Mutation trials on a nanobody against a Roseomonas DUF4326 protein

The target was a DUF4326 domain-containing protein from Roseomonas.

Target sequence: MTTTIHNLKREALRPGDVRIDRRTEFGNPFVLGRDGTRAEVIAQFEAAERARLADPKTGAARRAKVRAMHGRRLFCWCAPLPCHGNVYARLAAELVQAEGEAKP

Starting nanobody, numbered sequentially along the chain: QVQLQESGGGLVQAGGSLRLSCAASGFTLSEYFMGWYRQAPGKEREFVAWIFSRGEIFYADSVKGRFTISRDNAKNTVYLQMNSLKPEDTAVYYCARIDFGAPPNYFYWGQGTQVTVSS

Structure prediction before any mutation:
Amino acid sequence: MTTTIHNLKREALRPGDVRIDRRTEFGNPFVLGRDGTRAEVIAQFEAAERARLADPKTGAARRAKVRAMHGRRLFCWCAPLPCHGNVYARLAAELVQAEGEAKP
Amino acid sequence: QVQLQESGGGLVQAGGSLRLSCAASGFTLSEYFMGWYRQAPGKEREFVAWIFSRGEIFYADSVKGRFTISRDNAKNTVYLQMNSLKPEDTAVYYCARIDFGAPPNYFYWGQGTQVTVSS
Repeated sequence: MTTTIHNLKREALRPGDVRIDRRTEFGNPFVLGRDGTRAEVIAQFEAAERARLADPKTGAARRAKVRAMHGRRLFCWCAPLPCHGNVYARLAAELVQAEGEAKP
Repeated sequence: QVQLQESGGGLVQAGGSLRLSCAASGFTLSEYFMGWYRQAPGKEREFVAWIFSRGEIFYADSVKGRFTISRDNAKNTVYLQMNSLKPEDTAVYYCARIDFGAPPNYFYWGQGTQVTVSS
């Protein structure tokens, strides 16, 4: 099961697809130029998301949302360029792998 | 109401130091990602440093080793210690709060404090 990154400009949404653009809670708030190069902006996003996933008060809910992205189509404006969607795909896979204790 | 008040800017000679403060009101600073940005005349606002809610710290490459971000949760204040200042550090420095729950804007900004580094 593979999480894939798609462009809102190129494809229509279907049931089960997840929007990750800046109009949603899953957007990347860090901006090219202001916050650095593309690689730096993505790294800042990953650090921020890992901190949110680890939060002792709100992290469990956040982990459930990100884990649910695994195997779904994630939609942004940036694909196929590297973006925060690639971070979500990696984090979701990590959560599924590590989550043997989080019984369905 | 959410407010961010910067202070501590001023004129300093190259090689000198300044400590900026950002006092937050209307919210608990430690629950949010806080940072510093700067804007030089004729340039876009640029990232300087973050301190995340769990204490993880991130710096722009241009300031690593010279600037230190910190916070005092009891005073609801974030700081930027700026050492070995250079003329290219001259800018208005802005305190920022990131609220991931507030798309599409995400950011609250302070009014800024001027830092001028003379050669």

All structures and outcomes below were predicted by computation, and none was measured in an experiment.

Trial 1 made Tyr106Leu in CDR3 of the starting nanobody, which served as the first reference. The tyrosine had hydrogen-bonded to the backbone of target Arg22 and Thr24 and rested against Arg22 and Pro29. The mutation was predicted to be very harmful. The variant could not be placed reliably on the target, probably because leucine has neither the reach of tyrosine nor a hydroxyl to offer the backbone.

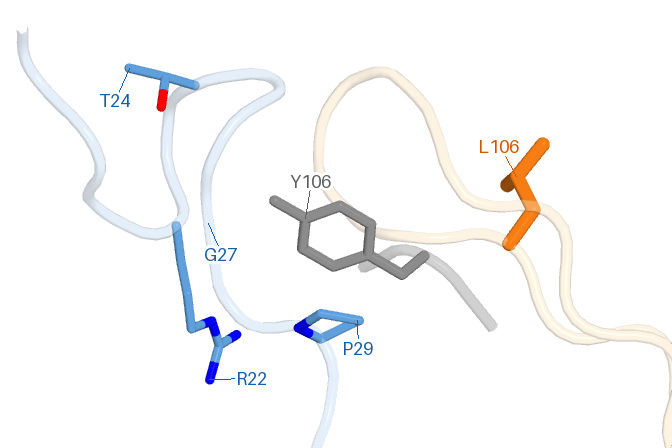
Tyr106Leu, with the old side chain in gray, the new one in orange, and target Arg22, Thr24, Gly27 and Pro29 in blue. These views use one predicted model apiece and draw its polar contacts as dashes; the text goes by what most predictions agree on, which may be fewer bonds.

Trial 2 tested Pro104Trp, at a CDR3 position that only grazed target Arg22 and Arg23. It came out behind in the prediction, with no dependable binding geometry. So light a contact did not explain the loss, though proline restricts the backbone and may have helped to shape the loop.

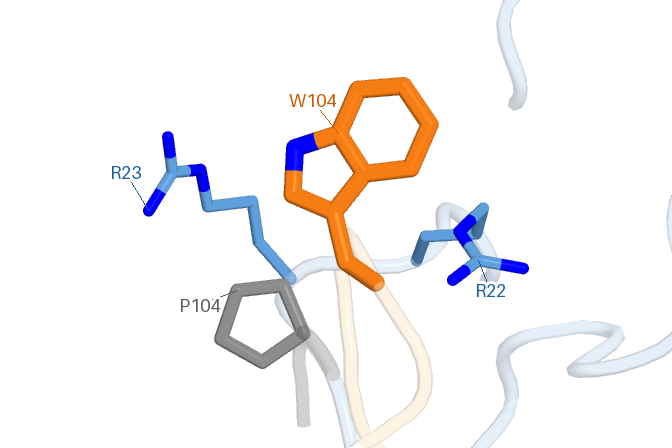
Pro104Trp, overlaid on the reference pose beside target Arg22 and Arg23.

Trial 3 introduced Phe100Glu in CDR3, where the ring lay against target Pro29 and Arg52. The result was a large predicted loss, and the modelled complex became uncertain. Glutamate can pair with arginine in principle, but this site seemed to depend on a broad nonpolar face lying against the proline and the arginine side chain.

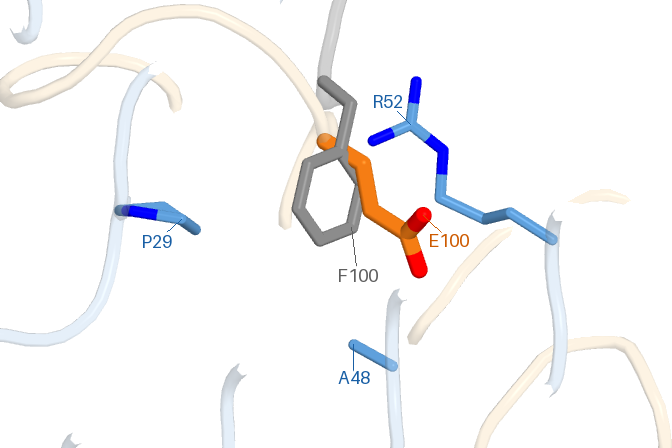
Phe100Glu, laid onto the reference pose with target Pro29, Ala48 and Arg52.

Trial 4 combined Phe33Ile, Phe58Gln and Ile98Phe. In CDR1, Phe33 had touched target Ala48, Ala51 and Arg52; in CDR2, Phe58 had met target Gln44 and Ala47; and in CDR3, Ile98 had sat against target Pro29 and Phe30. The combination came out far behind in the prediction and gave no trustworthy interface. Removing two rings from the target's helical surface or crowding position 98 could have been responsible, but the effects could not be separated.

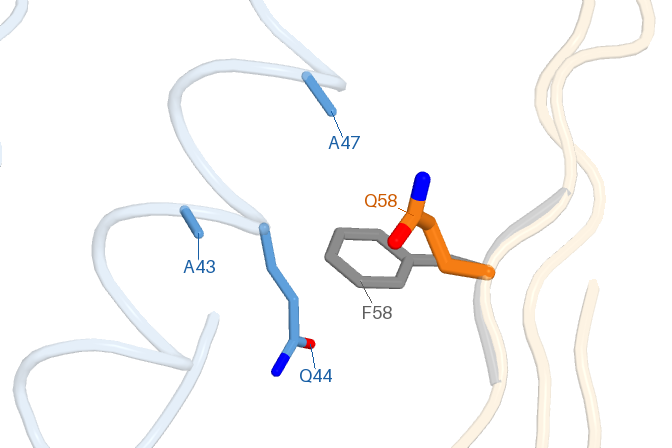
Phe58Gln, superimposed on the reference pose near target Ala43, Gln44 and Ala47.

Trial 5 made Trp50Leu in CDR2, where tryptophan leaned on target Phe30. This was predicted to be helpful, and the variant became the reference. Leucine kept the Phe30 contact and added one with target Gln44. A smaller hydrophobic side chain probably fitted more easily between the target loop carrying Phe30 and the helix carrying Gln44.

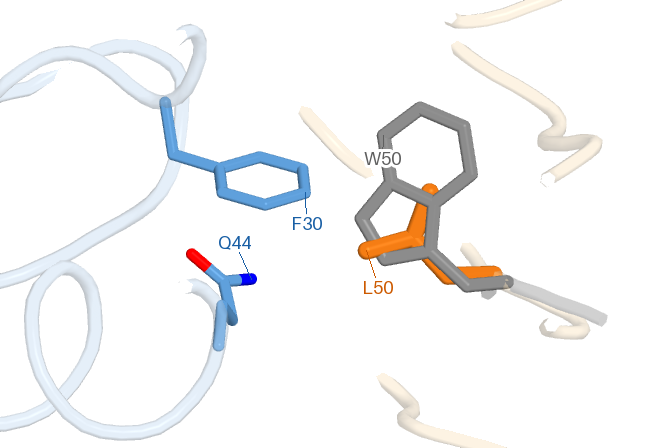
Trp50Leu with target Phe30 and Gln44.

Trial 6 tested Phe52Tyr in CDR2. In the reference, this ring contacted target Phe30, Ala47 and Ala48. A large predicted loss followed, leaving the nanobody's placement in doubt. The only addition was a hydroxyl, which may have lacked both room and a hydrogen-bond partner among these nonpolar side chains.

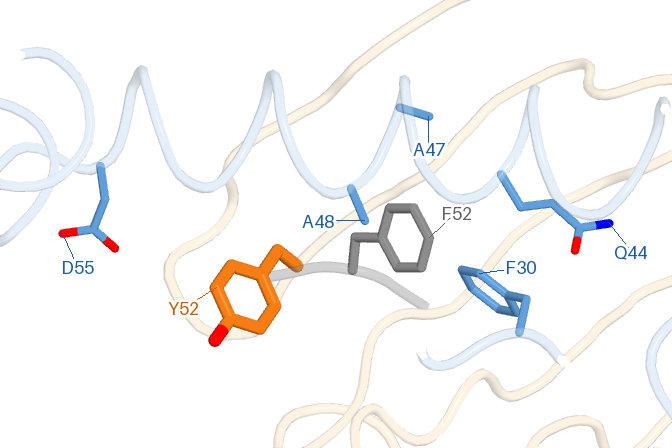
Phe52Tyr among target Phe30, Gln44, Ala47, Ala48 and Asp55.

Trial 7 introduced Ile98Leu at the CDR3 position facing target Pro29 and Phe30. It came out ahead in the prediction and was carried forward. Leucine touched the same two residues, but contacts shifted elsewhere. Binder Phe52 gained target Ala51 and gave up Phe30, while framework Trp109 reached target Arg34. Binder Phe33 lost target Ala51, and binder Leu50 lost target Gln44. Moving the side chain's branch one carbon outward may have let the whole nanobody settle a little differently.

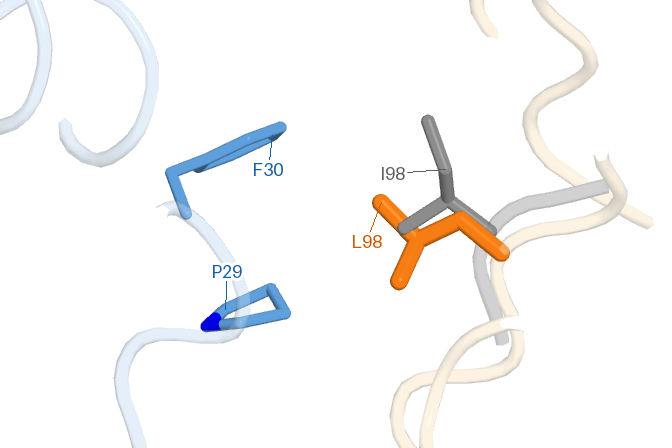
Ile98Leu next to target Pro29 and Phe30.

Trial 8 made Tyr106His. The tyrosine still hydrogen-bonded to the backbone of target Arg22 and Thr24, and now lay against Arg22, Gly27 and Pro29. The prediction put the variant far behind, without a well-defined complex. Histidine is aromatic and can form hydrogen bonds, but it was probably too short to reach the same backbone groups.

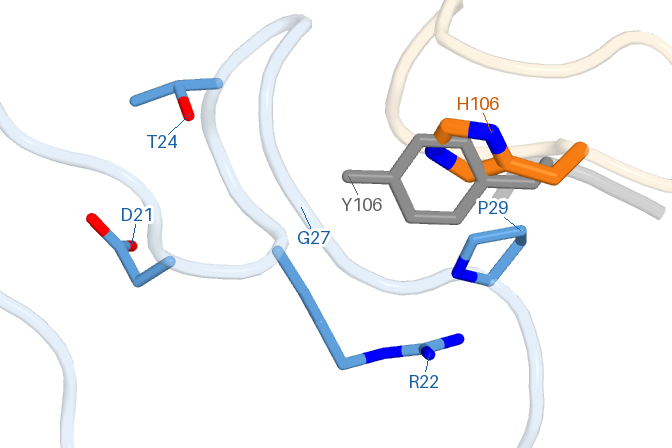
Tyr106His with target Asp21, Arg22, Thr24, Gly27 and Pro29.

Trial 9 combined Arg54Ala and Ile57Thr in CDR2 with Pro103Tyr in CDR3. Arg54 had only brushed target Asp55, Ile57 had made no lasting contact, and Pro103 had rested on target Arg23 and Thr24. Together they gave a predicted gain, and all three entered the reference. Ala54 and Thr57 had no consistent partner on the target, whereas Tyr103 kept the proline's contacts and extended to target Glu25. Binder Phe58 also picked up target Gln44, and binder Phe100 lost target Ala48. The wider coverage by Tyr103 was a plausible source of the gain, although this trial did not isolate it.

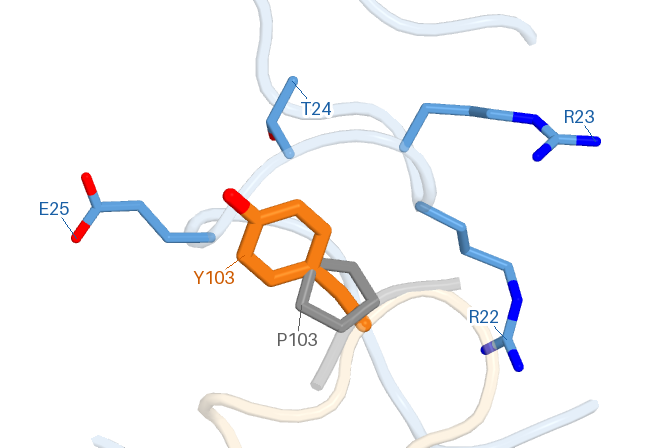
Pro103Tyr alongside target Arg22, Arg23, Thr24 and Glu25.

Trial 10 tested Leu50Trp, restoring the starting residue where leucine touched target Phe30. The reversal was predicted to be harmful, so leucine stayed. Tryptophan kept the Phe30 contact and formed a hydrogen bond to target Gln44, and binder Ser53 gained another to target Asp55. The added bonds did not account for the outcome. As in trial 5, the bulkier ring may simply have fitted less well.

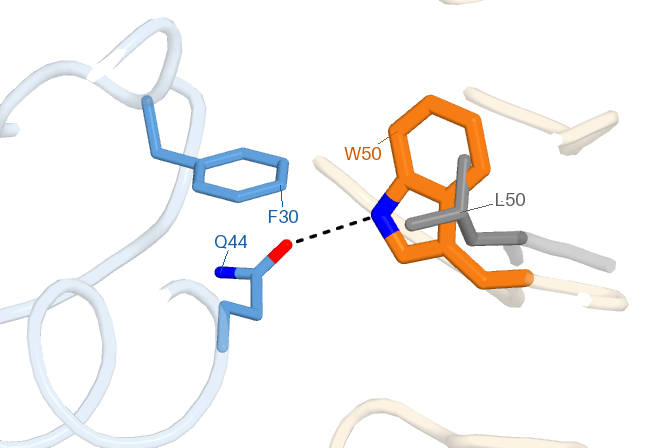
Leu50Trp with target Phe30 and Gln44.

Trial 11 introduced Leu98Tyr, replacing the leucine that sat against target Pro29 and Phe30. The predicted loss was large, and no reliable arrangement of the two proteins emerged. A space that accepted isoleucine and favored leucine was probably too tight for a long, rigid ring with a polar tip.

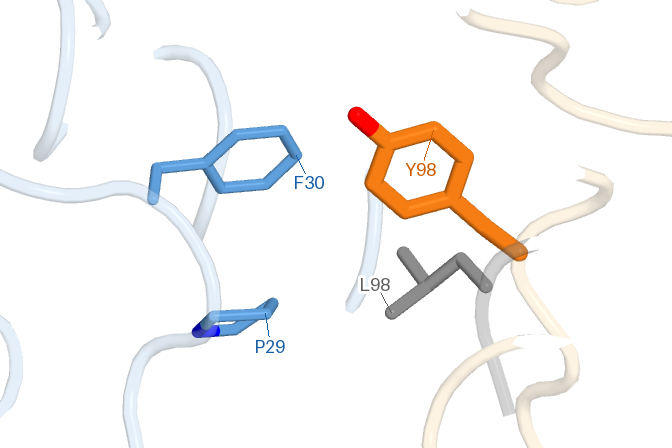
Leu98Tyr beside target Pro29 and Phe30.

Trial 12 made Tyr106Asp, exchanging the residue that bonded to the backbone of target Arg22 and Thr24 and covered Gly27 and Pro29. It was predicted to be strongly harmful. New contacts could not be assigned with confidence. Aspartate is much shorter and, when charged, cannot donate a hydrogen bond, so it likely replaced neither the ring nor the hydroxyl.

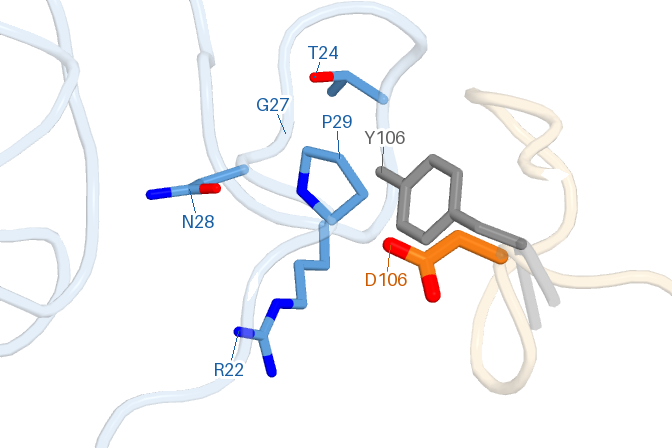
Tyr106Asp near target Arg22, Thr24, Gly27, Asn28 and Pro29.

Trial 13 combined Leu98Ile, Ala102Gly and Tyr103His, all in CDR3. Leu98 had contacted target Pro29 and Phe30, Ala102 had lacked a stable partner, and Tyr103 had lain along target Arg23, Thr24 and Glu25. This variant fell far behind in the prediction, and its position on the target was unresolved. It undid the gain of trial 7, while a more flexible glycine and a smaller ring at 103 may have added to the cost. The share of each remained unknown.

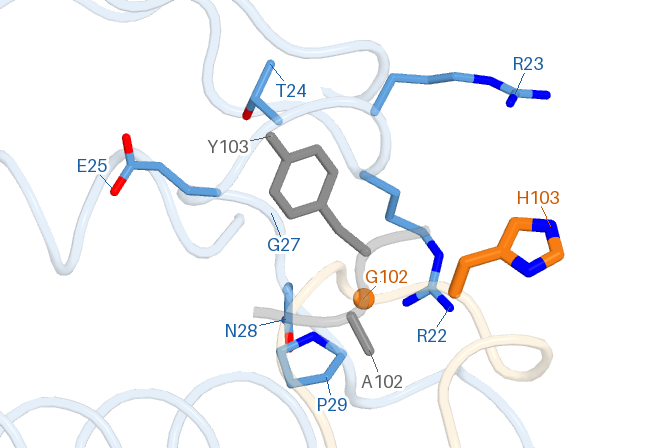
Tyr103His and Ala102Gly, overlaid on the reference pose with target Arg22 to Glu25 and Gly27 to Pro29.

Trial 14 brought together Leu50Ala, Phe100Ser and Tyr106Phe. Leu50 had touched target Phe30, Phe100 had met target Pro29 and Arg52, and Tyr106 had hydrogen-bonded to the target backbone at Arg22 and Thr24. The outcome was a large predicted loss, with no credible model of the complex. Two mutations removed hydrophobic surface and the third removed the bonding hydroxyl. Any of them could have mattered, so the value of the hydroxyl alone was not established.

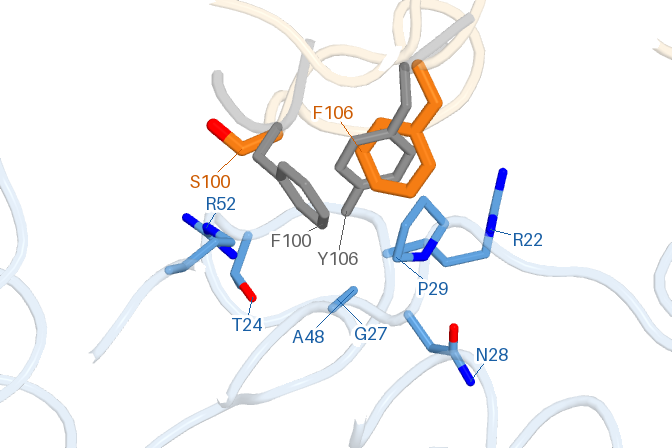
Tyr106Phe and Phe100Ser, laid onto the reference pose with target residues including Arg22, Thr24, Pro29 and Arg52.

Trial 15 repeated Tyr106Leu on the current reference, where the tyrosine retained its backbone bonds to target Arg22 and Thr24 and its contacts with Arg22, Gly27 and Pro29. It again came out far behind in the prediction and could not be positioned with any certainty. The mutations adopted since trial 1 had apparently not made this tyrosine dispensable.

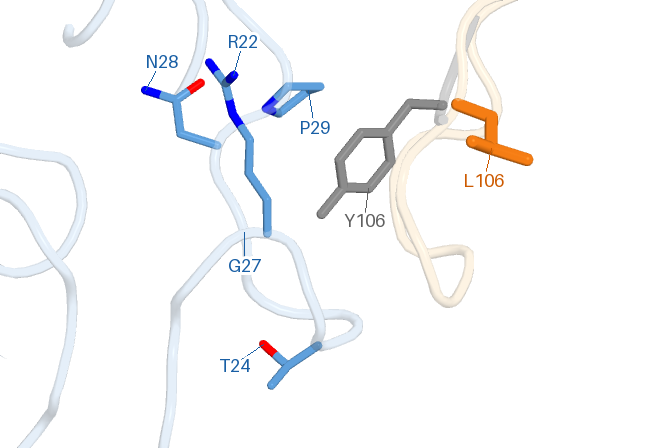
Tyr106Leu with target Arg22, Thr24, Gly27, Asn28 and Pro29.

Trial 16 tested Tyr103Leu alone, at the ring spanning target Arg23, Thr24 and Glu25. The mutation was predicted to be very harmful, and the interface was no longer well defined. A flat ring with a polar tip may have suited this polar stretch better than a branched aliphatic group. Size alone was an unlikely explanation, since the smaller proline had supported a defined complex, perhaps by stiffening the loop.

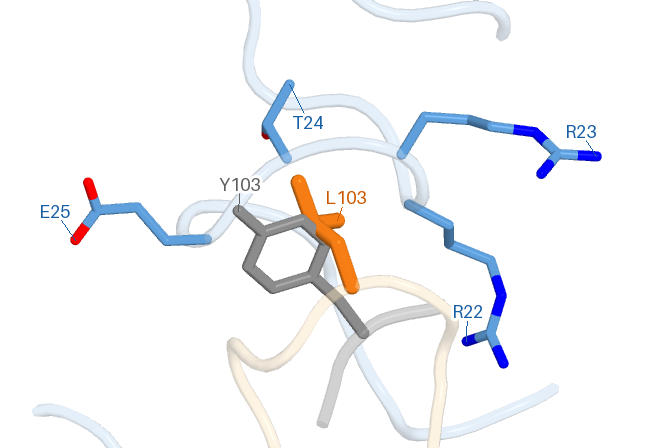
Tyr103Leu, superimposed on the reference pose beside target Arg22, Arg23, Thr24 and Glu25.

Trial 17 combined Glu31Phe in CDR1 with Pro104Arg and Phe107Ala in CDR3. Glu31 had made no persistent contact, Pro104 had skimmed target Arg22 and Arg23, and Phe107 had pressed against target Pro29, Phe30 and Arg34. The prediction showed a large loss and left the binding mode uncertain. Removing the Phe107 ring and placing a positive charge near two target arginines were both plausible causes, but neither was tested alone.

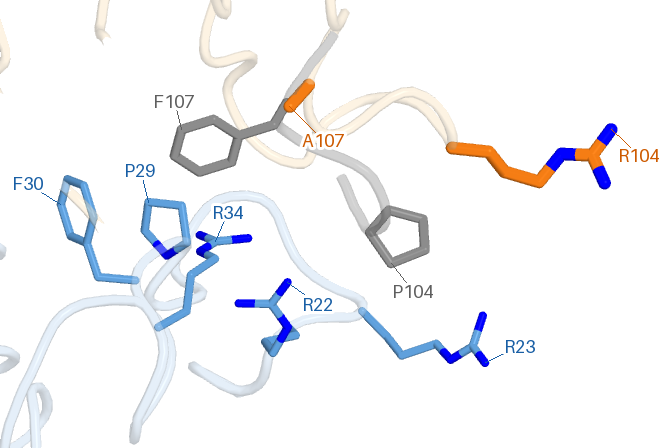
Phe107Ala and Pro104Arg, overlaid on the reference pose with target Arg22, Arg23, Pro29, Phe30 and Arg34.

The best design overall was the reference set in trial 9, carrying Trp50Leu, Arg54Ala, Ile57Thr, Ile98Leu and Pro103Tyr. It came out far ahead of the starting nanobody in the prediction, and its interface was modelled with confidence.

Final sequence: QVQLQESGGGLVQAGGSLRLSCAASGFTLSEYFMGWYRQAPGKEREFVALIFSAGETFYADSVKGRFTISRDNAKNTVYLQMNSLKPEDTAVYYCARLDFGAYPNYFYWGQGTQVTVSS

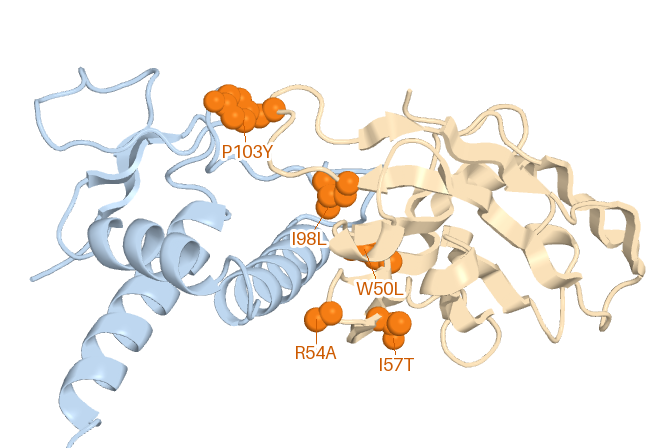
The whole final complex, with the target in pale blue, the nanobody in pale orange, and the side chains that differ from the start as orange spheres.

The predictions favored a binder that covered target Pro29 and Phe30 with closely fitting hydrophobic side chains. Leucine was the best residue tried at binder positions 50 and 98, with Phe100 and Phe107 completing the cover. Along the neighboring target loop, the favored design placed Tyr103 over Arg23 to Glu25 and used Tyr106 to reach the backbone of Arg22 and Thr24. Binder Phe33, Phe52 and Phe58 laid nonpolar rings on the alanine-rich helical surface from target Gln44 to Arg52. Framework Tyr37, Phe47 and Trp109 engaged the target loop at Arg34 and Asp35, though no trial tested their importance.

The predictions argued against shorter replacements for binder Tyr106, tryptophan at 50, tyrosine at 52 or 98, glutamate at 100, leucine at 103, and tryptophan in place of Pro104. Overall, they favored tyrosines where the target offered backbone and polar groups, and nonpolar side chains of matching size where it offered proline, phenylalanine and alanine.